Designing an antibody Fv against chicken centromere protein X

The site on centromere protein X from Gallus gallus poses a mixed chemical problem. Its largely helical surface sets leucines, valines and phenylalanines among acidic and basic side chains, so a binder must cover greasy groups without stranding charges away from water. Nothing here is measured: all structures and outcomes are computed predictions.

Target sequence: MEEREGGFRKETVERLLRLHFRDGRTRVNGDALLLMAELLKVFVREAAARAARQAQAEDLEKVDIEHVEKVLPQLLLDFV

Starting Fv: VH: EVQLVQSGAEVKKPGASVKVSCKASGYTFLVYNMHWVRQAPGQGLEWIGGIRLLFGKAFYRRKFQGRVTMTADTSTSTVYMELSSLRSEDTAVYYCARYLLFATYADYWGQGTLVTVSS VL: DVQVTQSPSSLSASVGDRVTITCRSSESIYSTNYYNGLSWYLHKPGKAPQLLIYEASNRESGVPDRFSGSGSGTDFTLTISSLQPEDFATYYCQQSRSKLFTFGQGTKVEIK

In silico complex, binder last:
Amino acid sequence: MEEREGGFRKETVERLLRLHFRDGRTRVNGDALLLMAELLKVFVREAAARAARQAQAEDLEKVDIEHVEKVLPQLLLDFV
Amino acid sequence: EVQLVQSGAEVKKPGASVKVSCKASGYTFLVYNMHWVRQAPGQGLEWIGGIRLLFGKAFYRRKFQGRVTMTADTSTSTVYMELSSLRSEDTAVYYCARYLLFATYADYWGQGTLVTVSS
Amino acid sequence: DVQVTQSPSSLSASVGDRVTITCRSSESIYSTNYYNGLSWYLHKPGKAPQLLIYEASNRESGVPDRFSGSGSGTDFTLTISSLQPEDFATYYCQQSRSKLFTFGQGTKVEIK
């Protein structure tokens, strides 16, 4: 339910992680997949929210790439 | 389902330290931050600080810098706040409060822990 | 540091009254690079605080629709359209900006 309503599927997250493993035998624990999927969801949701507020501040109803670009620097600083 | 359960009331003398715990359950612990807020008798809510659980990095209101330490044990999903060099004005109910990683608001709060500092 | 002041500090009201509480910061907290959050909490003695409104105007799940928030920049308002017996409590706004979090001094809503 959660992954279909705005989350990332565990299968997708696992495939992305495995693309960057140097050893084909490396596996990902289920709890690690859940953590990664939740972090991705939280990050994307926040980016979308900030971009929407940026567009609204410019009296626009459509989020454009410029709105995302404007919010990313501070978003990344807030993440760390 | 989401629960923040804090340790019990404490009575301390001036100059002592107190360590309050907050055990979290029902959610993915690391994608949230934990903050601490207190209320002294007859006073409003006062933010003390927080800990970014993903990085294990605490940040404190300037007023408390040097007297407060916030730590976490991820294996037990428990956050701790230690306040040292206690004074009578530190008598308060101390709350832990959950903030989503980027959120600017607390959606769940612990039940509170009364800390009494008296001679 | 940004100062956050609520008005009034207290008020007396009857069940059914419309109640308005304001929260003002000493400086505008809105930034093109960062949206500063303003949230509202209800607090009763012996209970944990309860989130009512987040990001100025969004009602938390399970909060009755008689609660609404509005405002931007330096001025924010919590409105209770028809006060109920369970609404007699102290209300706090909280402003946040990066890693700085500030509560207003509170507004006590008492039965007349």

Residues are numbered sequentially along each chain, rather than by an antibody convention. Heavy-chain and light-chain residues belong to the binder. Each trial mutates the baseline, the best design so far.

1. Q: The starting design has no reliably modelled binding position, so light-chain T32 has no assignable contacts. Say we introduce T32I. Gain, loss, or no real change in predicted binding?

A: Gain, and the mutation is kept. The isoleucine rests against target R53 and Q54, and its backbone hydrogen-bonds to R53. A larger, nonpolar side chain probably suits the hydrocarbon stems of these long polar residues.

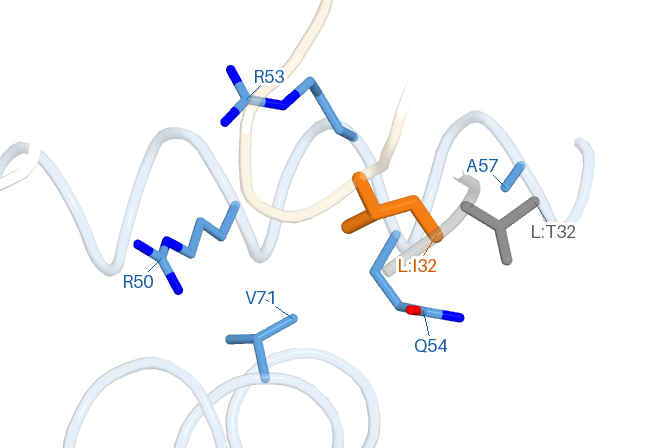
Light-chain T32I near target R53, Q54 and A57, with the old binder overlaid on the new pose, the old side chain gray, the new one orange and the target blue. Only one of the repeated predictions is pictured each time, with dashes for its possible hydrogen bonds; only those that persist from model to model count as bonds in the text.

2. Q: Heavy-chain R52 touches the target's last residue, V80, and hydrogen-bonds to its backbone. Is R52K an upgrade?

A: Yes, a predicted upgrade, and it joins the baseline. Lysine still touches V80 and hydrogen-bonds to the backbone of target D78. Its compact charged tip may fit better among the backbone oxygens at the chain's end.

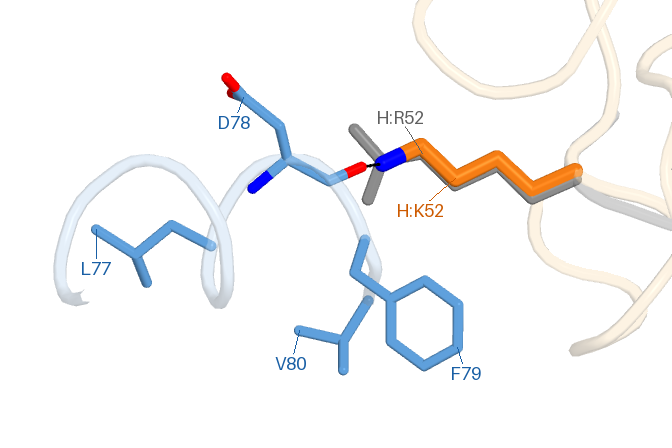
Heavy-chain R52K beside target D78, F79 and V80.

3. Q: Light-chain I29 has no lasting target contact, while light-chain N33 touches target R50 and Q74 and hydrogen-bonds to R50. Compare the I29L, N33D variant with the baseline: which is predicted to bind more tightly?

A: The variant, so both mutations carry forward. D33 keeps both neighbours and forms a salt bridge with R50, while L29 stays off the target. Charge pairing is the likely reason, though this trial cannot separate the two mutations.

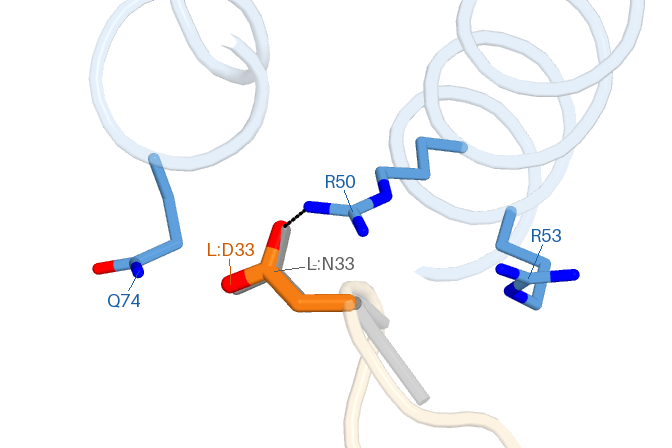
Light-chain N33D with target R50, R53 and Q74.

4. Q: Neither heavy-chain A106 nor light-chain F101 consistently meets the target. What happens to predicted binding when the binder carries A106G and F101I?

A: It probably stays level, and the baseline stands. Neither new residue engages the target. Heavy-chain T28 loses contact with target L35, at no evident net cost.

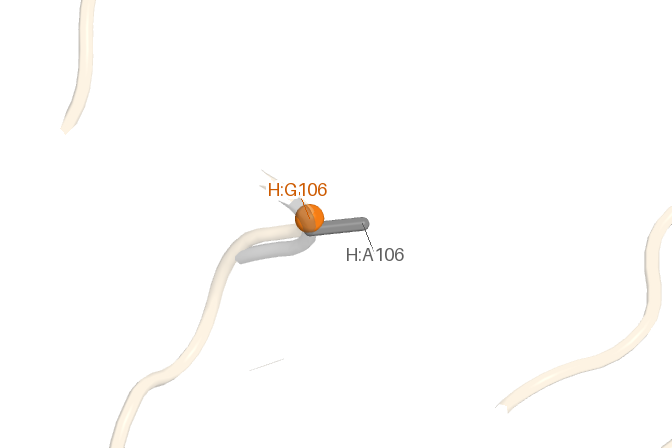
Heavy-chain A106G, with no target residue near enough to draw.

5. Q: In the current baseline, heavy-chain K52 lies against target V80 and hydrogen-bonds to the backbones of both D78 and V80. Is K52L likely to harm binding?

A: Yes, the predicted harm is large, and lysine stays. Leucine only grazes V80. Contacts also disappear between heavy-chain T28 and target L35, heavy-chain L101 and target V42, and light-chain I32 and target R50. Unlike lysine and arginine, leucine has no side-chain hydrogen-bond donor, which probably removes an anchor.

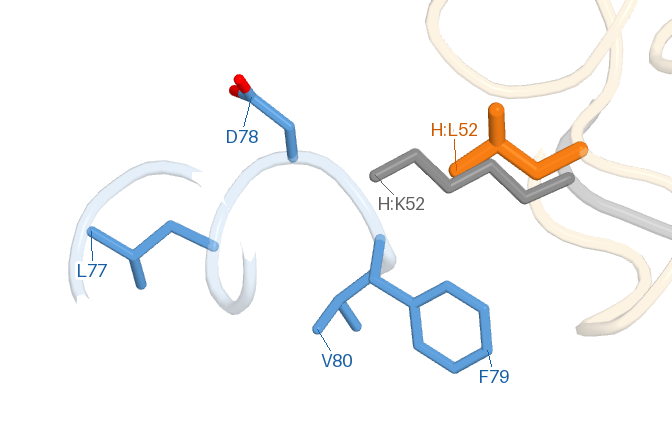
Heavy-chain K52L beside target D78, F79 and V80.

6. Q: Light-chain Y35 leans on target R53. Is the Y35G variant predicted to bind better than, worse than, or the same as the baseline?

A: About the same, so it is not kept. Glycine scarcely reaches R53, but light-chain Y30 and the light-chain D33 backbone now engage that arginine. Light-chain I32 trades target R50 for A57, and light-chain Y34 loses a hydrogen bond to target Q74. These gains and losses may cancel.

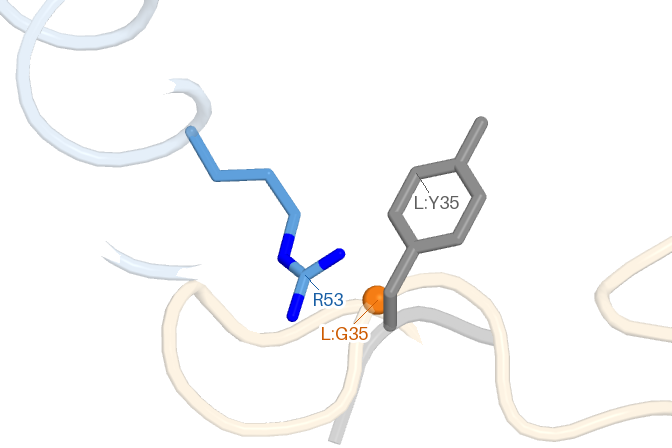
Light-chain Y35G next to target R53.

7. Q: Light-chain Y35 touches target R53, whereas light-chain G37 and E60 have no regular target partner. Say we introduce Y35G, G37A and E60A. Gain, loss, or no real change in predicted binding?

A: No real change, and the baseline holds. Contacts rearrange much as with Y35G alone. Neither alanine engages the target, so the pair seems to add little.

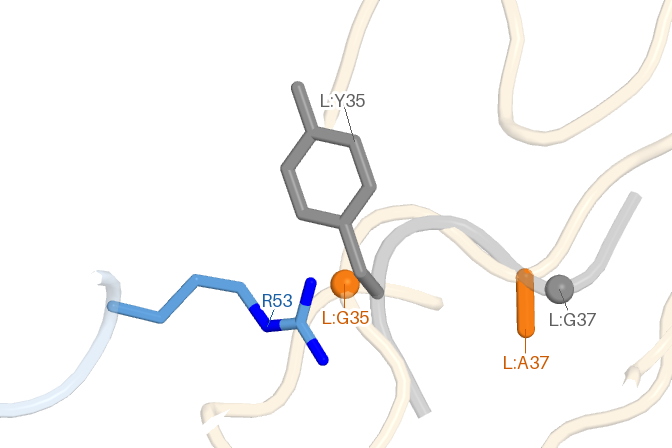
Light-chain Y35G and G37A with target R53.

8. Q: Light-chain D33 touches target Q74 and forms a salt bridge with target R50. Is D33N an upgrade?

A: No, a slight predicted downgrade, so aspartate remains. Asparagine keeps both neighbours but offers R50 a hydrogen bond without a charge pair. Heavy-chain L101 also leaves target V42, and light-chain I32 leaves R50. This reversal isolates position 33 and suggests a modest benefit from its charge.

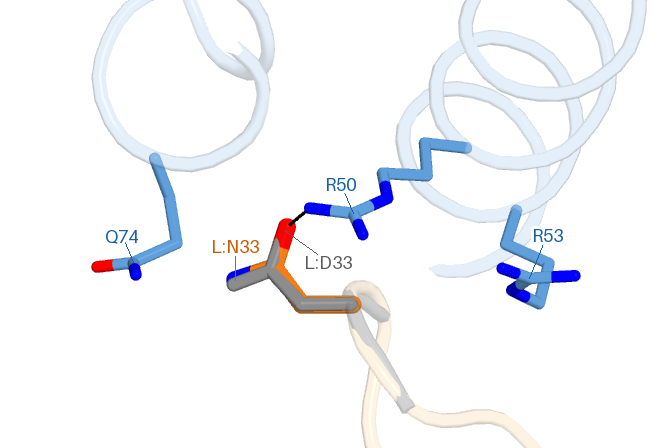
Light-chain D33N with target R50, R53 and Q74.

9. Q: Heavy-chain L54 touches target L39 and F79, light-chain I32 touches target R50, R53 and Q54, and light-chain D33 pairs with R50. Compare the L54F, I32T, D33G variant with the baseline: which is predicted to bind more tightly?

A: The baseline, by a wide margin, and it is retained. F54 keeps only L39, T32 meets target A57 instead, and G33 replaces the salt bridge with a backbone hydrogen bond to Q54. The first heavy-chain loop picks up target M1, suggesting a shifted pose. Undoing two earlier mutations plausibly contributes, but none of the three can be blamed alone.

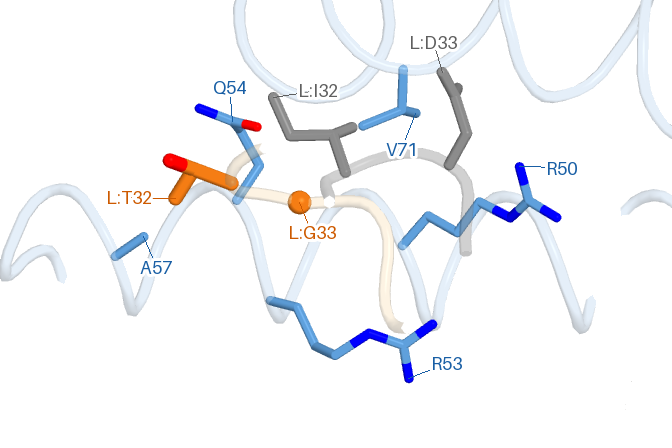
Light-chain D33G and I32T near target R50, R53, Q54 and A57, with the old binder overlaid on the new pose.

10. Q: Heavy-chain V31 touches target E38 and L39, light-chain D33 pairs with target R50, and light-chain S96 has no stable target contact. What happens to predicted binding with V31I, D33G and S96T?

A: It probably deteriorates sharply, and none is kept. I31 retains its partners and T96 gains none. G33 again gives up the salt bridge and bonds through its backbone to target Q54, while heavy-chain K52 loses its bond to target D78. D33G is a suspect in both this trial and the previous one, perhaps because glycine loosens the loop, but it is not tested alone.

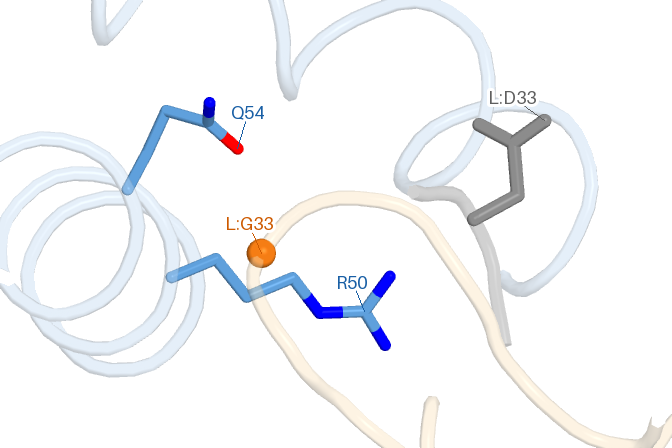
Light-chain D33G near target R50 and Q54, with the old binder overlaid on the new pose.

11. Q: Light-chain Y35 rests on target R53, while light-chain L100 and F101 make no persistent target contact. Are Y35A, L100P and F101I together likely to harm binding?

A: No, they are predicted to help slightly, and all three enter the baseline. Alanine still touches R53, and the other two stay off the target. The light-chain D33 backbone gains a hydrogen bond to R53, while light-chain I32 loses target R50 and light-chain Y34 loses its bond to target Q74. These exchanges do not clearly explain the gain or single out a mutation.

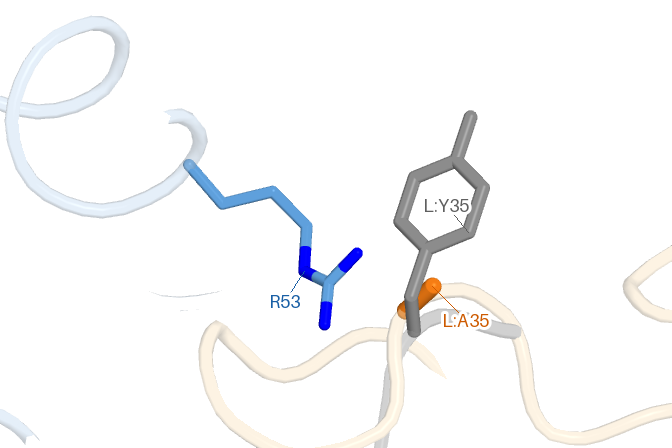
Light-chain Y35A next to target R53.

12. Q: Light-chain S96 has no lasting contact with the target. Is the S96G variant predicted to bind better than, worse than, or the same as the baseline?

A: Slightly better, and it becomes the baseline. Glycine does not engage the target either, so the contacts leave this result unexplained.

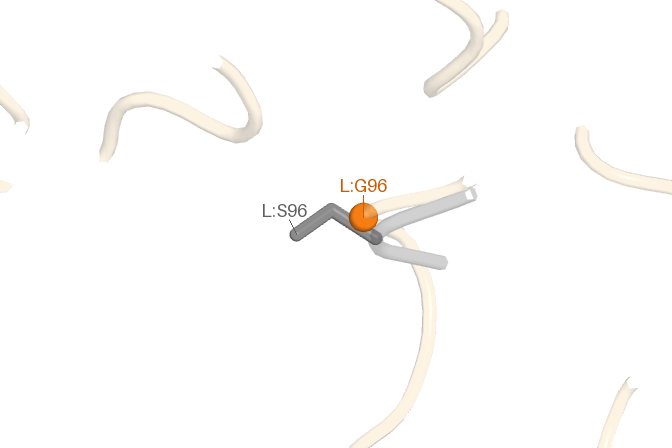
Light-chain S96G, with no target residue near enough to draw.

13. Q: Heavy-chain F102 nestles among target V42, F43, E46, L75, D78 and F79. Say we introduce F102Y. Gain, loss, or no real change in predicted binding?

A: A large loss, so phenylalanine stays. Tyrosine hydrogen-bonds to the F79 backbone but loses F43. Heavy-chain K52 loses its D78 bond and its packing against target V80, heavy-chain L54 leaves F79, and new contacts appear at target M1 and E2. This mostly nonpolar pocket probably cannot accept the hydroxyl without displacing neighbouring parts of the binder.

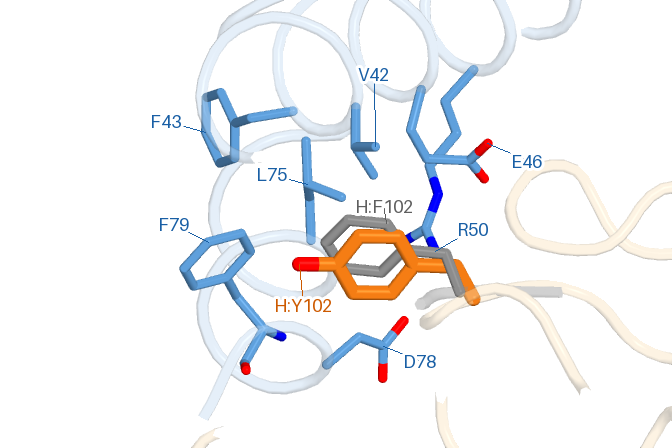
Heavy-chain F102Y among target V42, F43, E46, L75, D78 and F79.

14. Q: Heavy-chain L101 sits against target V42. Is L101M an upgrade?

A: No, more of a predicted sidegrade, and it is not adopted. Methionine reaches target F79 instead. Heavy-chain K52 loses its bond to target V80, and heavy-chain L54 and L100 leave target L39 and V42, respectively. The new nonpolar contact may offset these losses.

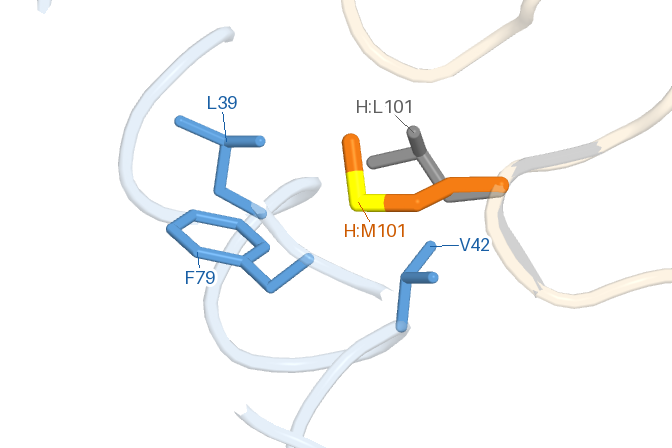
Heavy-chain L101M with target L39, V42 and F79.

15. Q: Light-chain Y34 touches target D78 and hydrogen-bonds to it. Compare the Y34Q variant with the baseline: which is predicted to bind more tightly?

A: Neither; they look equivalent, and the baseline stands. Glutamine gives up D78 and just brushes target R53, while heavy-chain L100 leaves target V42. The tyrosine's hydrogen bond apparently adds little, perhaps because water can replace it.

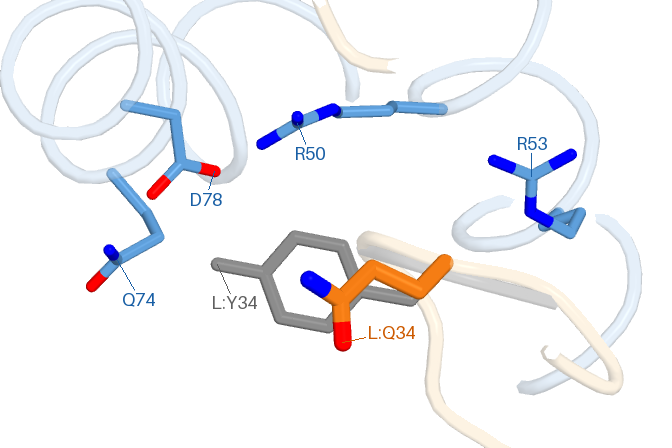
Light-chain Y34Q with target R50, R53, Q74 and D78.

16. Q: Heavy-chain L30 touches target L35. What happens to predicted binding when the binder carries L30M?

A: It probably stays level, so leucine remains. Methionine also touches L35, and heavy-chain K57 gains a hydrogen bond to the target V80 backbone without evident benefit. Either nonpolar side chain seems adequate here.

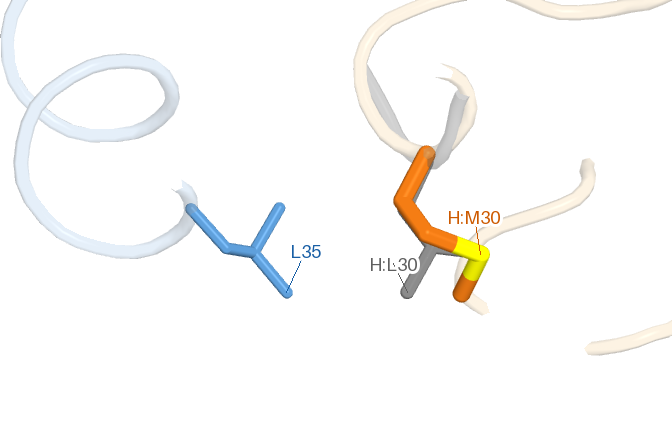
Heavy-chain L30M next to target L35.

17. Q: Heavy-chain L54 spans target L39 and F79, and light-chain Y34 hydrogen-bonds to target D78. Are L54M and Y34R together likely to harm binding?

A: No, they are predicted to be neutral, and neither is kept. M54 retains only L39, and R34 sits near the like-charged target R50. Light-chain D33 loses a backbone bond to R50 and approaches the like-charged D78, while light-chain I32 regains R50. The contacts look less favorable than the outcome, though mobile side chains and water may soften the repulsion.

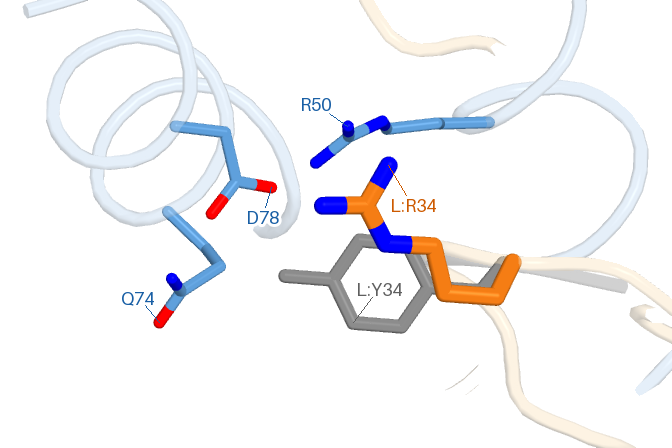
Light-chain Y34R with target R50, Q74 and D78.

The best design overall comes from trial 12. It carries heavy-chain R52K and light-chain I29L, T32I, N33D, Y35A, S96G, L100P and F101I. It is predicted to be far better than the start, with moderate confidence in its modelled interface.

Final Fv: VH: EVQLVQSGAEVKKPGASVKVSCKASGYTFLVYNMHWVRQAPGQGLEWIGGIKLLFGKAFYRRKFQGRVTMTADTSTSTVYMELSSLRSEDTAVYYCARYLLFATYADYWGQGTLVTVSS VL: DVQVTQSPSSLSASVGDRVTITCRSSESLYSIDYANGLSWYLHKPGKAPQLLIYEASNRESGVPDRFSGSGSGTDFTLTISSLQPEDFATYYCQQGRSKPITFGQGTKVEIK

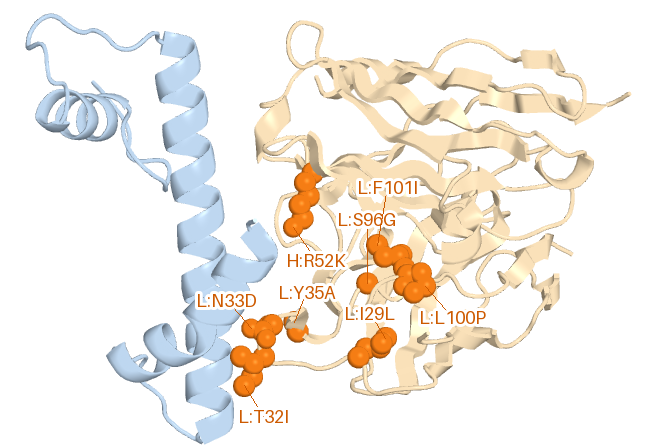
The whole final complex, with the target pale blue, the binder pale orange and side chains that differ from the start as orange spheres.

The predictions favor nonpolar heavy-chain residues over the target's hydrophobic patch, centred on phenylalanine at 102 among target V42, F43, L75 and F79. Heavy-chain L30, V31, L54, F55, L100 and L101 extend the cover, and methionine is tolerated at 30 and 101. At heavy-chain 52, they favor a positively charged donor for the backbone of target D78 and V80, with lysine ahead of arginine.

Along the target helix bearing R50 and R53, the predictions favor isoleucine at light-chain 32 against R53, Q54 and A57, and aspartate at light-chain 33 paired with R50. Light-chain 34 and 35 appear not to need their aromatic rings. The mutations to avoid are leucine at heavy-chain 52, tyrosine at heavy-chain 102 and, less certainly because it appears only in combinations, glycine at light-chain 33.